Student: The target is a VWFA domain-containing protein from Trichostrongylus colubriformis.

Target sequence: MICMSCNTREITRSVVFIIDDSGSVGTNGWEEQKKFVANAVSKHLKGARTGVVKIHCPARKMLDMGLHTPAEIMSSLGSYTNGWSGLGDAAYIAEQMLLRETTSAKGVIWLSDGEPNCMEHHGSYEYIASDKWRREKVKIVYVAVNSSPTNQNILRVAGDSSNVIPGGTFGNLGQLDILQNVMEKFCDAID

Starting minibinder: DELERFFEEAKREGIPAEEAYERLKRNPRLLREFLRAYRRIVREGDLNLQRYARLLFRIIERDR

Backbone model:
């Protein structure tokens, strides 16, 4: 098993995790997402600037872009609150966070079932943002959780099936292969 | 009009489409107005409204 680190002297990264606080997630699923983010940062994204947005109505920035420890991530993300799914507002917040970043590479990692369900301020913006991110070479990796990797909303945001990782259920996110697969798609190794 | 105010209120409150349907069930005249306007809304409304209208319509269709 190989842990990859994305950061080198030549490549600096800013990464936003968009994670799910909606009704299908549950307390256990929320905890698994927190561990996923903490493990990604500690094992693969050391030295990267990271931030977290939760899918909610309204969507919320949970962690500002910055250098964070796993402990900070676990404490700042708090507990499951069951807040519905505002996907467009989440993408809007993530875009605002990335616009301020000057690192050489930017990325977005989604954990979601791809299904919005509330009135938002920026509904459908996840499609606008993802088109812009692709044009600007921001990497998008989408973990399809509680959903098919062929879900049309997910494919539309990911742009291509090669950017989608099957995530099983929110309770399964601790599986090592999921994190490894995400990081393989996300990180370029420069040797 | 009344339907426009309904959606403006929903936006202000951030309500889920399921709650919007519960409100429409208590106002059958407004529900009928939504159904008559649906195709126009999804063709001509802004992207946010189009999205929400599709969600709401899907919920209504499941219950019919």
């Amino acid at each position: 098993m190989i842990c990859m680190s994305c950061n080198t002297r030549e490549i600096t990264r800013s990464v936003v995790f968009i994670i799910d606080d909606s009704g299908s997630v549950g307390t256990n699923g929320w905890e698994e997402q927190k561990k996923f983010v903490a493990n990604a940062v500690s094992k693969h994204l050391k030295g990267a600037r990271t931030g977290v947005v939760k899918i909610h109505c309204p969507a919320r920035k949970m962690l500002d872009m910055g250098l964070h420890t796993p402990a900070e991530i676990m404490s700042s993300l708090g507990s499951y609150t069951n807040g519905w799914s505002g996907l467009g507002d989440a993408a809007y917040i993530a875009e605002q966070m990335l616009l301020r970043e000057t690192t050489s590479a930017k990325g977005v990692i989604w954990l979601s079932d791809g299904e919005p369900n509330c009135m938002e301020h920026h509904g459908s913006y996840e499609y606008i943002a993802s088109d812009k991110w692709r044009r600007e070479k921001v990497k998008i990796v989408y973990v399809a959780v509680n959903s098919s990797p062929t879900n049309q909303n997910i494919l539309r945001v990911a742009g291509d099936s090669s950017n989608v990782i099957p995530g099983g259920t929110f309770g399964n996110l601790g599986q090592l292969d999921i994190l490894q697969n995400v990081m393989e798609k996300f990180c370029d190794a420069i040797d | 009009d009344e339907l426009e105010r309904f959606f403006e209120e929903a936006k202000r409150e951030g309500i889920p489409a399921e709650e919007a349907y519960e409100r429409l069930k208590r106002n059958p005249r407004l529900l009928r107005e939504f159904l008559r306007a649906y195709r126009r809304i999804v063709r001509e409304g802004d992207l946010n409204l189009q999205r929400y209208a599709r969600l709401l319509f899907r919920i209504i269709e499941r219950d019919r």

Tutor: Every structure and binding effect here comes from a model's predictions, and none is measured.

Student: The first design makes two binder edits, Lys11→Arg and Glu18→Arg. Lys11, in helix 1, rests against the target's Met119 and His121, while Glu18, in helix 2, has no steady partner. What happens?

Tutor: Predicted affinity falls, and the model cannot place the binder with confidence. Either edit could be responsible. The starting sequence remains the template, meaning the best design so far, on which each new edit is made.

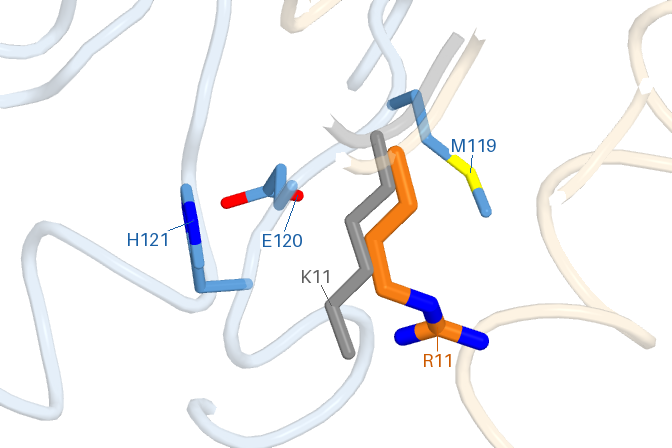
Binder edit Lys11→Arg, with the old side chain in gray, the new one in orange, and target Met119, Glu120 and His121 in blue. Only one of the repeated predictions is pictured each time, with dashes for its possible hydrogen bonds; the text counts only contacts that most of the models share.

Student: What about Leu47→Met? In the binder's helix 4, Leu47 only grazes target Gly123, Ser124 and Ile128.

Tutor: That design is less likely to bind, by the model, so the template stays. Methionine does settle against target Ser124 and Ile128, and the contacts don't explain the loss.

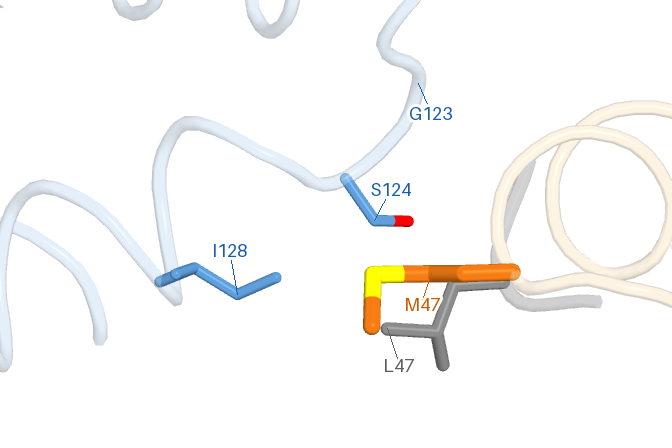
Binder edit Leu47→Met beside target Gly123, Ser124 and Ile128.

Student: Next door is Asn48→Gln. The asparagine hydrogen-bonds to the target backbone at Glu120 and Gly123, and lies against Gly123.

Tutor: Predicted affinity is about level, and the edit isn't kept. Gln48 retains the bond to target Glu120, touches Met119, Glu120 and Gly123, and bonds through its own backbone to Ser124. Binder Leu47 and Arg51 also reach target Tyr127. However, the bond to Gly123 disappears, as does Arg51's salt bridge to Glu120, so gains and losses may cancel.

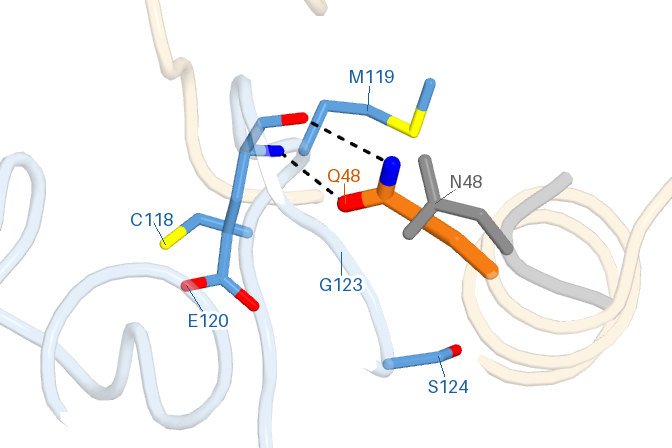
Binder edit Asn48→Gln near target Met119, Glu120, Gly123 and Ser124, with the old binder overlaid on the new pose.

Student: Now Ala17→Ile with Arg51→Ala. Ala17, in helix 2, shares a backbone-to-backbone hydrogen bond with target Asn117. Arg51, in helix 4, forms salt bridges with target Glu120 and Glu126, leans on Pro116 and Ser124, and hydrogen-bonds to Ser124.

Tutor: Predicted affinity falls sharply, with no dependable bound arrangement. Alanine cannot pair with the target's glutamates, which is a plausible cause, though the isoleucine may contribute.

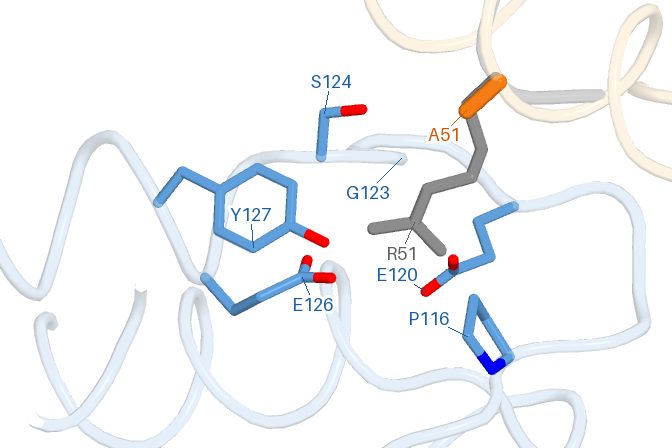
Binder edit Arg51→Ala, overlaid on the template's pose, near target Pro116, Glu120, Ser124 and Glu126.

Student: Suppose the same two residues, with their Asn117 bond and salt bridges to the target, change by Ala17→Gly and Arg51→Gln.

Tutor: By the model, this binder is far less likely to bind, and its position is uncertain. Glutamine can hydrogen-bond but has no positive charge, and glycine may loosen helix 2. The pair doesn't separate those explanations.

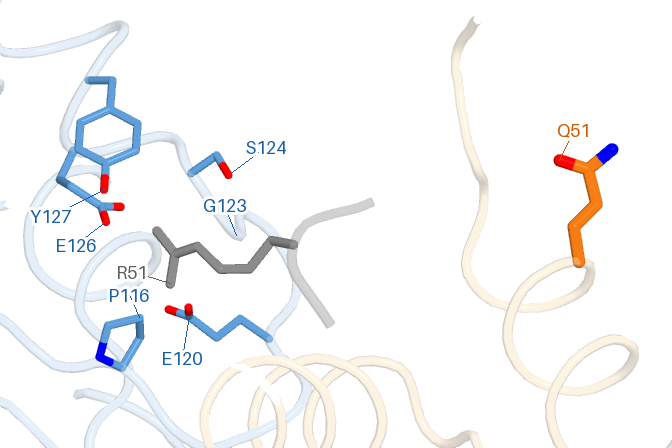
Binder edit Arg51→Gln, superimposed on the template's pose, with target Glu120, Ser124 and Glu126.

Student: And Ala17→His alone, where alanine meets target Asn117 only through the backbone?

Tutor: There is little change in predicted affinity, so the template keeps alanine. His17 preserves the backbone bond, and its side chain both touches Asn117 and bonds to that residue's backbone. Meanwhile binder Leu55 loses its contact with Asn117. The position seems to have room for a larger residue without profiting from it.

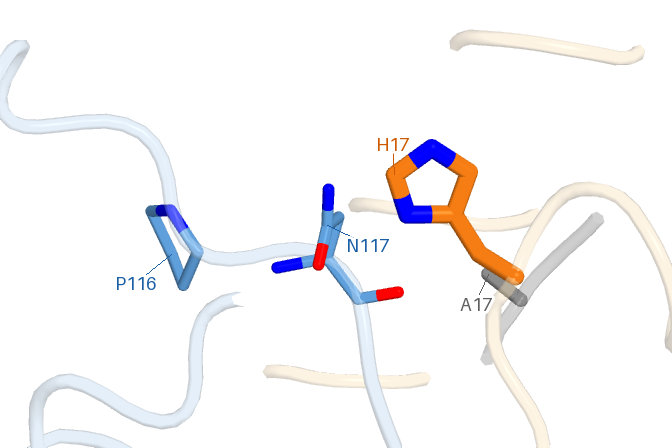
Binder edit Ala17→His next to target Pro116 and Asn117.

Student: Another design pairs Leu47→Ile with Arg51→His, changing the leucine that skims target Gly123, Ser124 and Ile128 and the arginine that bridges Glu120 and Glu126.

Tutor: It brings a large fall in predicted affinity, and no convincing complex emerges. Histidine is shorter than arginine and mostly neutral, so it probably cannot replace the salt bridges. Isoleucine's share is unknown.

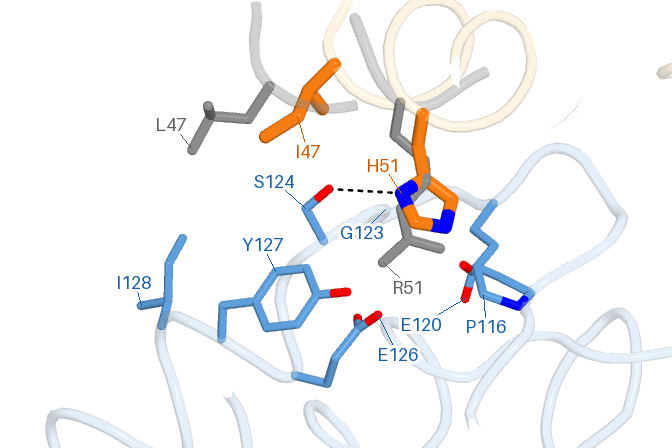
Binder edits Arg51→His and Leu47→Ile facing target Glu120, Ser124, Glu126 and Ile128.

Student: What does Lys11→Ser do by itself? That lysine lies along target Met119 and His121.

Tutor: Predicted affinity drops steeply, and the model no longer settles on a placement. Here a single edit is responsible. Serine may be too short to maintain contact with this stretch of the target's loop.

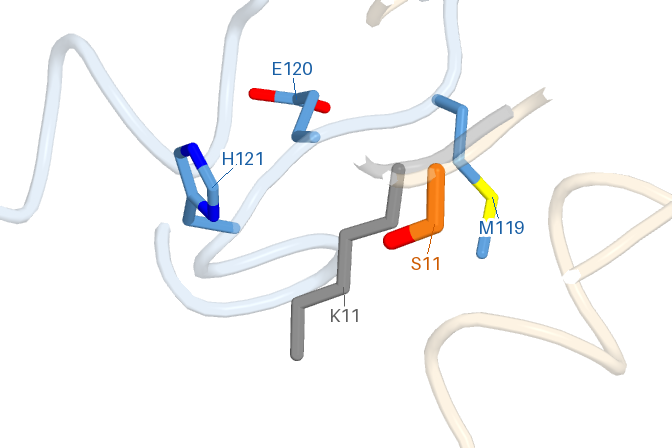
Binder edit Lys11→Ser opposite target Met119, Glu120 and His121.

Student: How about Leu47→Tyr, putting a ring where leucine lightly brushes target Gly123, Ser124 and Ile128?

Tutor: Binding becomes less likely, by the model. Tyrosine makes only glancing contact with target Ser124, so its bulk seems to buy nothing. Since methionine also loses ground, leucine may suit the binder's own helix better, but that is an inference.

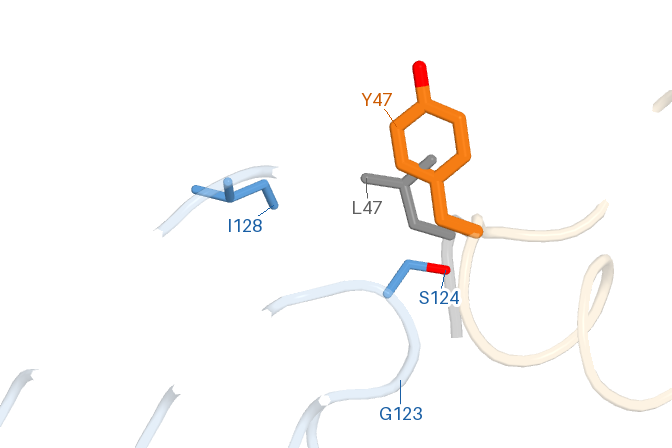
Binder edit Leu47→Tyr alongside target Gly123, Ser124 and Ile128.

Student: Then comes Glu18→Leu with Arg51→Ser. Glu18 has no lasting target contact, whereas Arg51 pairs with target Glu120 and Glu126.

Tutor: Predicted affinity falls a long way, without a reliable pose, and the template is still the starting sequence. Each design lacking Arg51 carries a second edit, but their shared collapse suggests that this acidic patch needs a long, positive side chain.

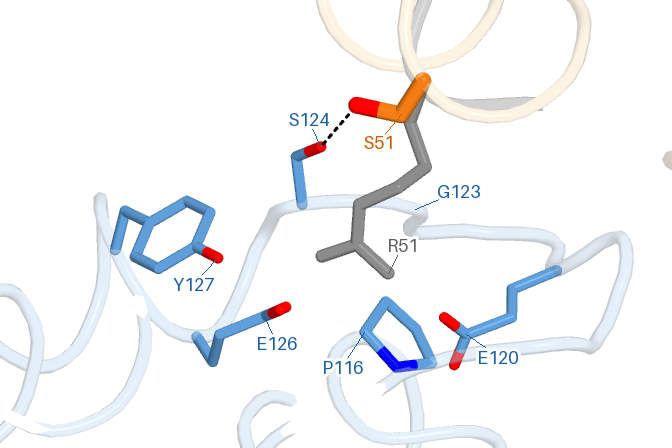
Binder edit Arg51→Ser near target Pro116, Glu120, Ser124 and Glu126.

Student: What of Gly14→Gln? This glycine, in the loop after the binder's helix 1, hardly reaches target Cys57, Cys118 and Met119.

Tutor: Predicted affinity rises, and this becomes the template. Gln14 rests on target Pro58 and hydrogen-bonds to the backbone of Met119. A side chain here apparently reaches surface that glycine leaves unused.

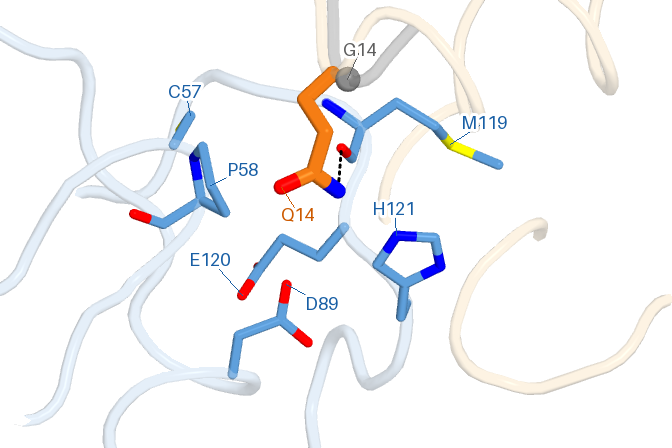
Binder edit Gly14→Gln among target Cys57, Pro58, Asp89 and Met119.

Student: On that template, take Ala10→Val with Asn48→Gln. Ala10, in helix 1, touches target Met119, and Asn48 bonds to the backbone of Glu120 and Gly123.

Tutor: The model makes this design much less likely to bind, so neither edit stays. Val10 still touches Met119, and binder Gln14 gains packing along the target loop. Gln48 again loses the Gly123 bond, and binder Arg51 its salt bridge to Glu120, while binder Leu55 leaves target Pro116. Asn48→Gln alone is neutral on the earlier template, so the trouble could be valine, whose branching suits helices poorly, or the combination.

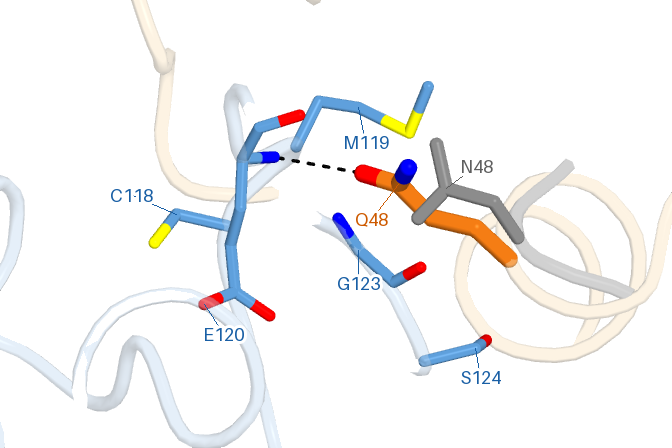
Binder edit Asn48→Gln with target Met119, Glu120, Gly123 and Ser124, the old binder superimposed on the new pose.

Student: Tyr52→Phe removes a hydroxyl from helix 4, where the ring sits against target Cys118 and Met119. How does it fare?

Tutor: It is more likely to bind, by the model, and Phe52 joins Gln14 in the template. The ring keeps the same partners. Elsewhere, binder Gln14 and Asn48 now pack against target His121, and binder Arg51 against Gly123. A less polar ring may suit those sulfur-containing residues and let the surfaces sit closer.

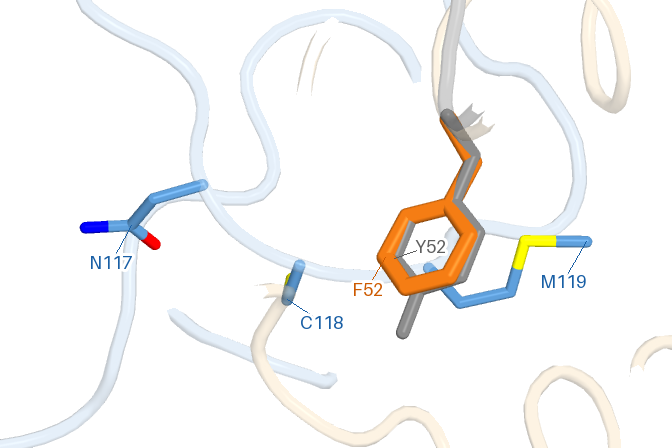
Binder edit Tyr52→Phe against target Asn117, Cys118 and Met119.

Student: Now Gln14→Trp with Ile15→Glu, both in the binder's loop. Gln14 currently touches target Pro58 and His121 and hydrogen-bonds to His121. Ile15 pairs its backbone with that of Met119.

Tutor: Predicted affinity goes up, and both edits enter the template. Trp14 lies against target Cys57, Pro58 and His121 and hydrogen-bonds to Asp89. Glu15 keeps the backbone bond, and binder Lys11 gains one from its backbone to His121. Tryptophan's broad ring and NH donor offer an explanation, although its effect isn't separated from glutamate's.

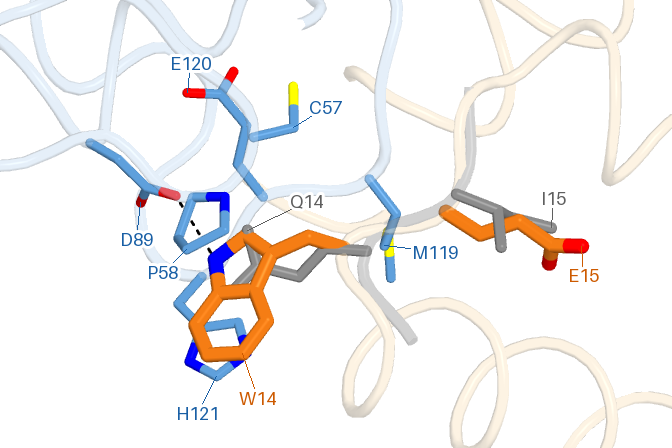
Binder edits Gln14→Trp and Ile15→Glu with target Cys57, Pro58, Asp89, Met119 and His121.

Student: What about Ala10→Met with Phe52→Met? Both old residues touch target Met119, and Phe52 also meets Cys118.

Tutor: Predicted affinity holds roughly steady, leaving the template as it is. Both methionines contact target Met119, as binder Leu55 now does, but position 52 loses Cys118 and binder Lys11 loses Met119. The flexible chains may simply redistribute the packing. Position 10 can apparently accept a larger residue, at least in this pairing.

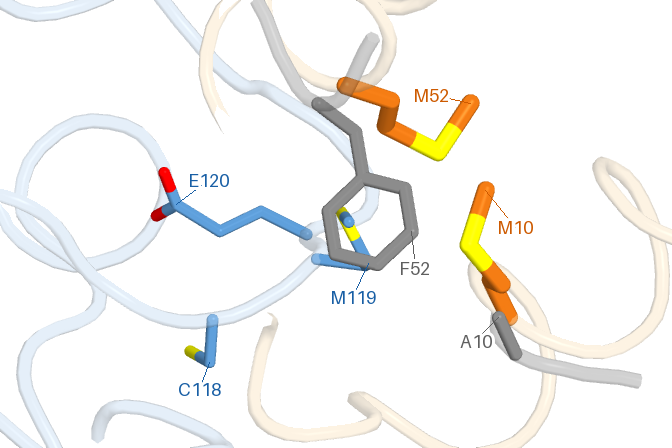
Binder edits Phe52→Met and Ala10→Met around target Cys118, Met119 and Glu120.

Student: And Asn48→Thr? In this template the asparagine bonds to the target backbone at Glu120 and Gly123 and nestles against His121 and Gly123.

Tutor: Predicted affinity falls heavily, and the binder has no trustworthy placement. Threonine is branched and lacks an amide, so it probably cannot reproduce those bonds. Glutamine, tolerated as a lone edit, does retain an amide.

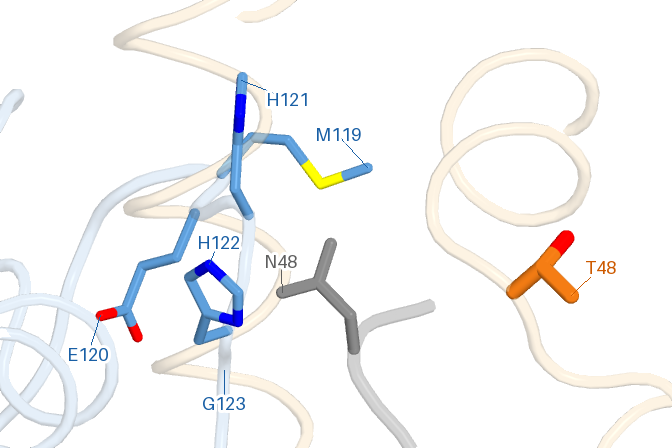
Binder edit Asn48→Thr, overlaid on the template's pose, beside target Glu120, His121 and Gly123.

Student: Consider Lys11→Asn. The lysine contacts target Met119 and His121, with its backbone bonded to His121.

Tutor: The design is about as likely to bind, by the model, so lysine stays. Asn11 keeps the Met119 contact and the backbone bond, and adds hydrogen bonds to target His121 and the backbone of Glu120. Positive charge therefore seems dispensable here. Asparagine may engage the loop where serine cannot, though those edits are made on different templates.

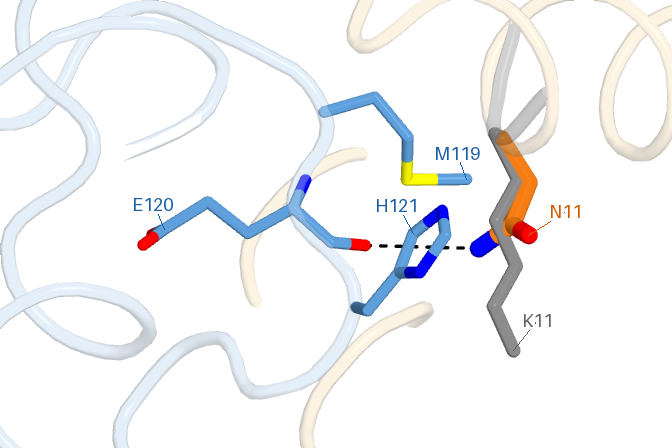
Binder edit Lys11→Asn near target Met119, Glu120 and His121.

Student: Which design is best overall?

Tutor: The one carrying Gly14→Trp, Ile15→Glu and Tyr52→Phe relative to the start. Its predicted affinity is far higher, and its interface is modelled with confidence.

Final sequence: DELERFFEEAKREWEPAEEAYERLKRNPRLLREFLRAYRRIVREGDLNLQRFARLLFRIIERDR

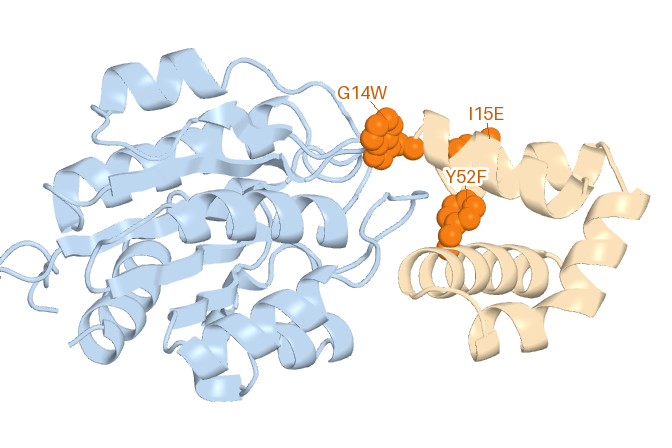
The whole final complex, with the target pale blue, the binder pale orange, and side chains that differ from the start as orange spheres.

Student: So what does this target want from a binder?

Tutor: The predictions favor a grip on the target loop from Pro116 to Ser124. Binder positions 15 and 17 hold it through backbone bonds and allow some side-chain variety. Around target Met119, they favor nonpolar packing from binder Ala10 and Phe52, with phenylalanine preferred to tyrosine. Binder Asn48 supplies an amide for the loop's backbone, and Arg51 a long positive chain for target Glu120 and Glu126. Position 11 does well with lysine or asparagine reaching the loop. Position 14 benefits from a side chain that both packs and hydrogen-bonds, the best design having tryptophan there alongside Glu15.

The predictions argue against serine at 11, threonine at 48, methionine or tyrosine at 47, and Val10 combined with Gln48. Replacing Arg51 also looks costly, though that evidence comes from paired edits. Added contacts alone don't ensure higher predicted affinity, so preserve the existing hydrogen bonds and salt bridges while extending toward target Pro58 and Asp89.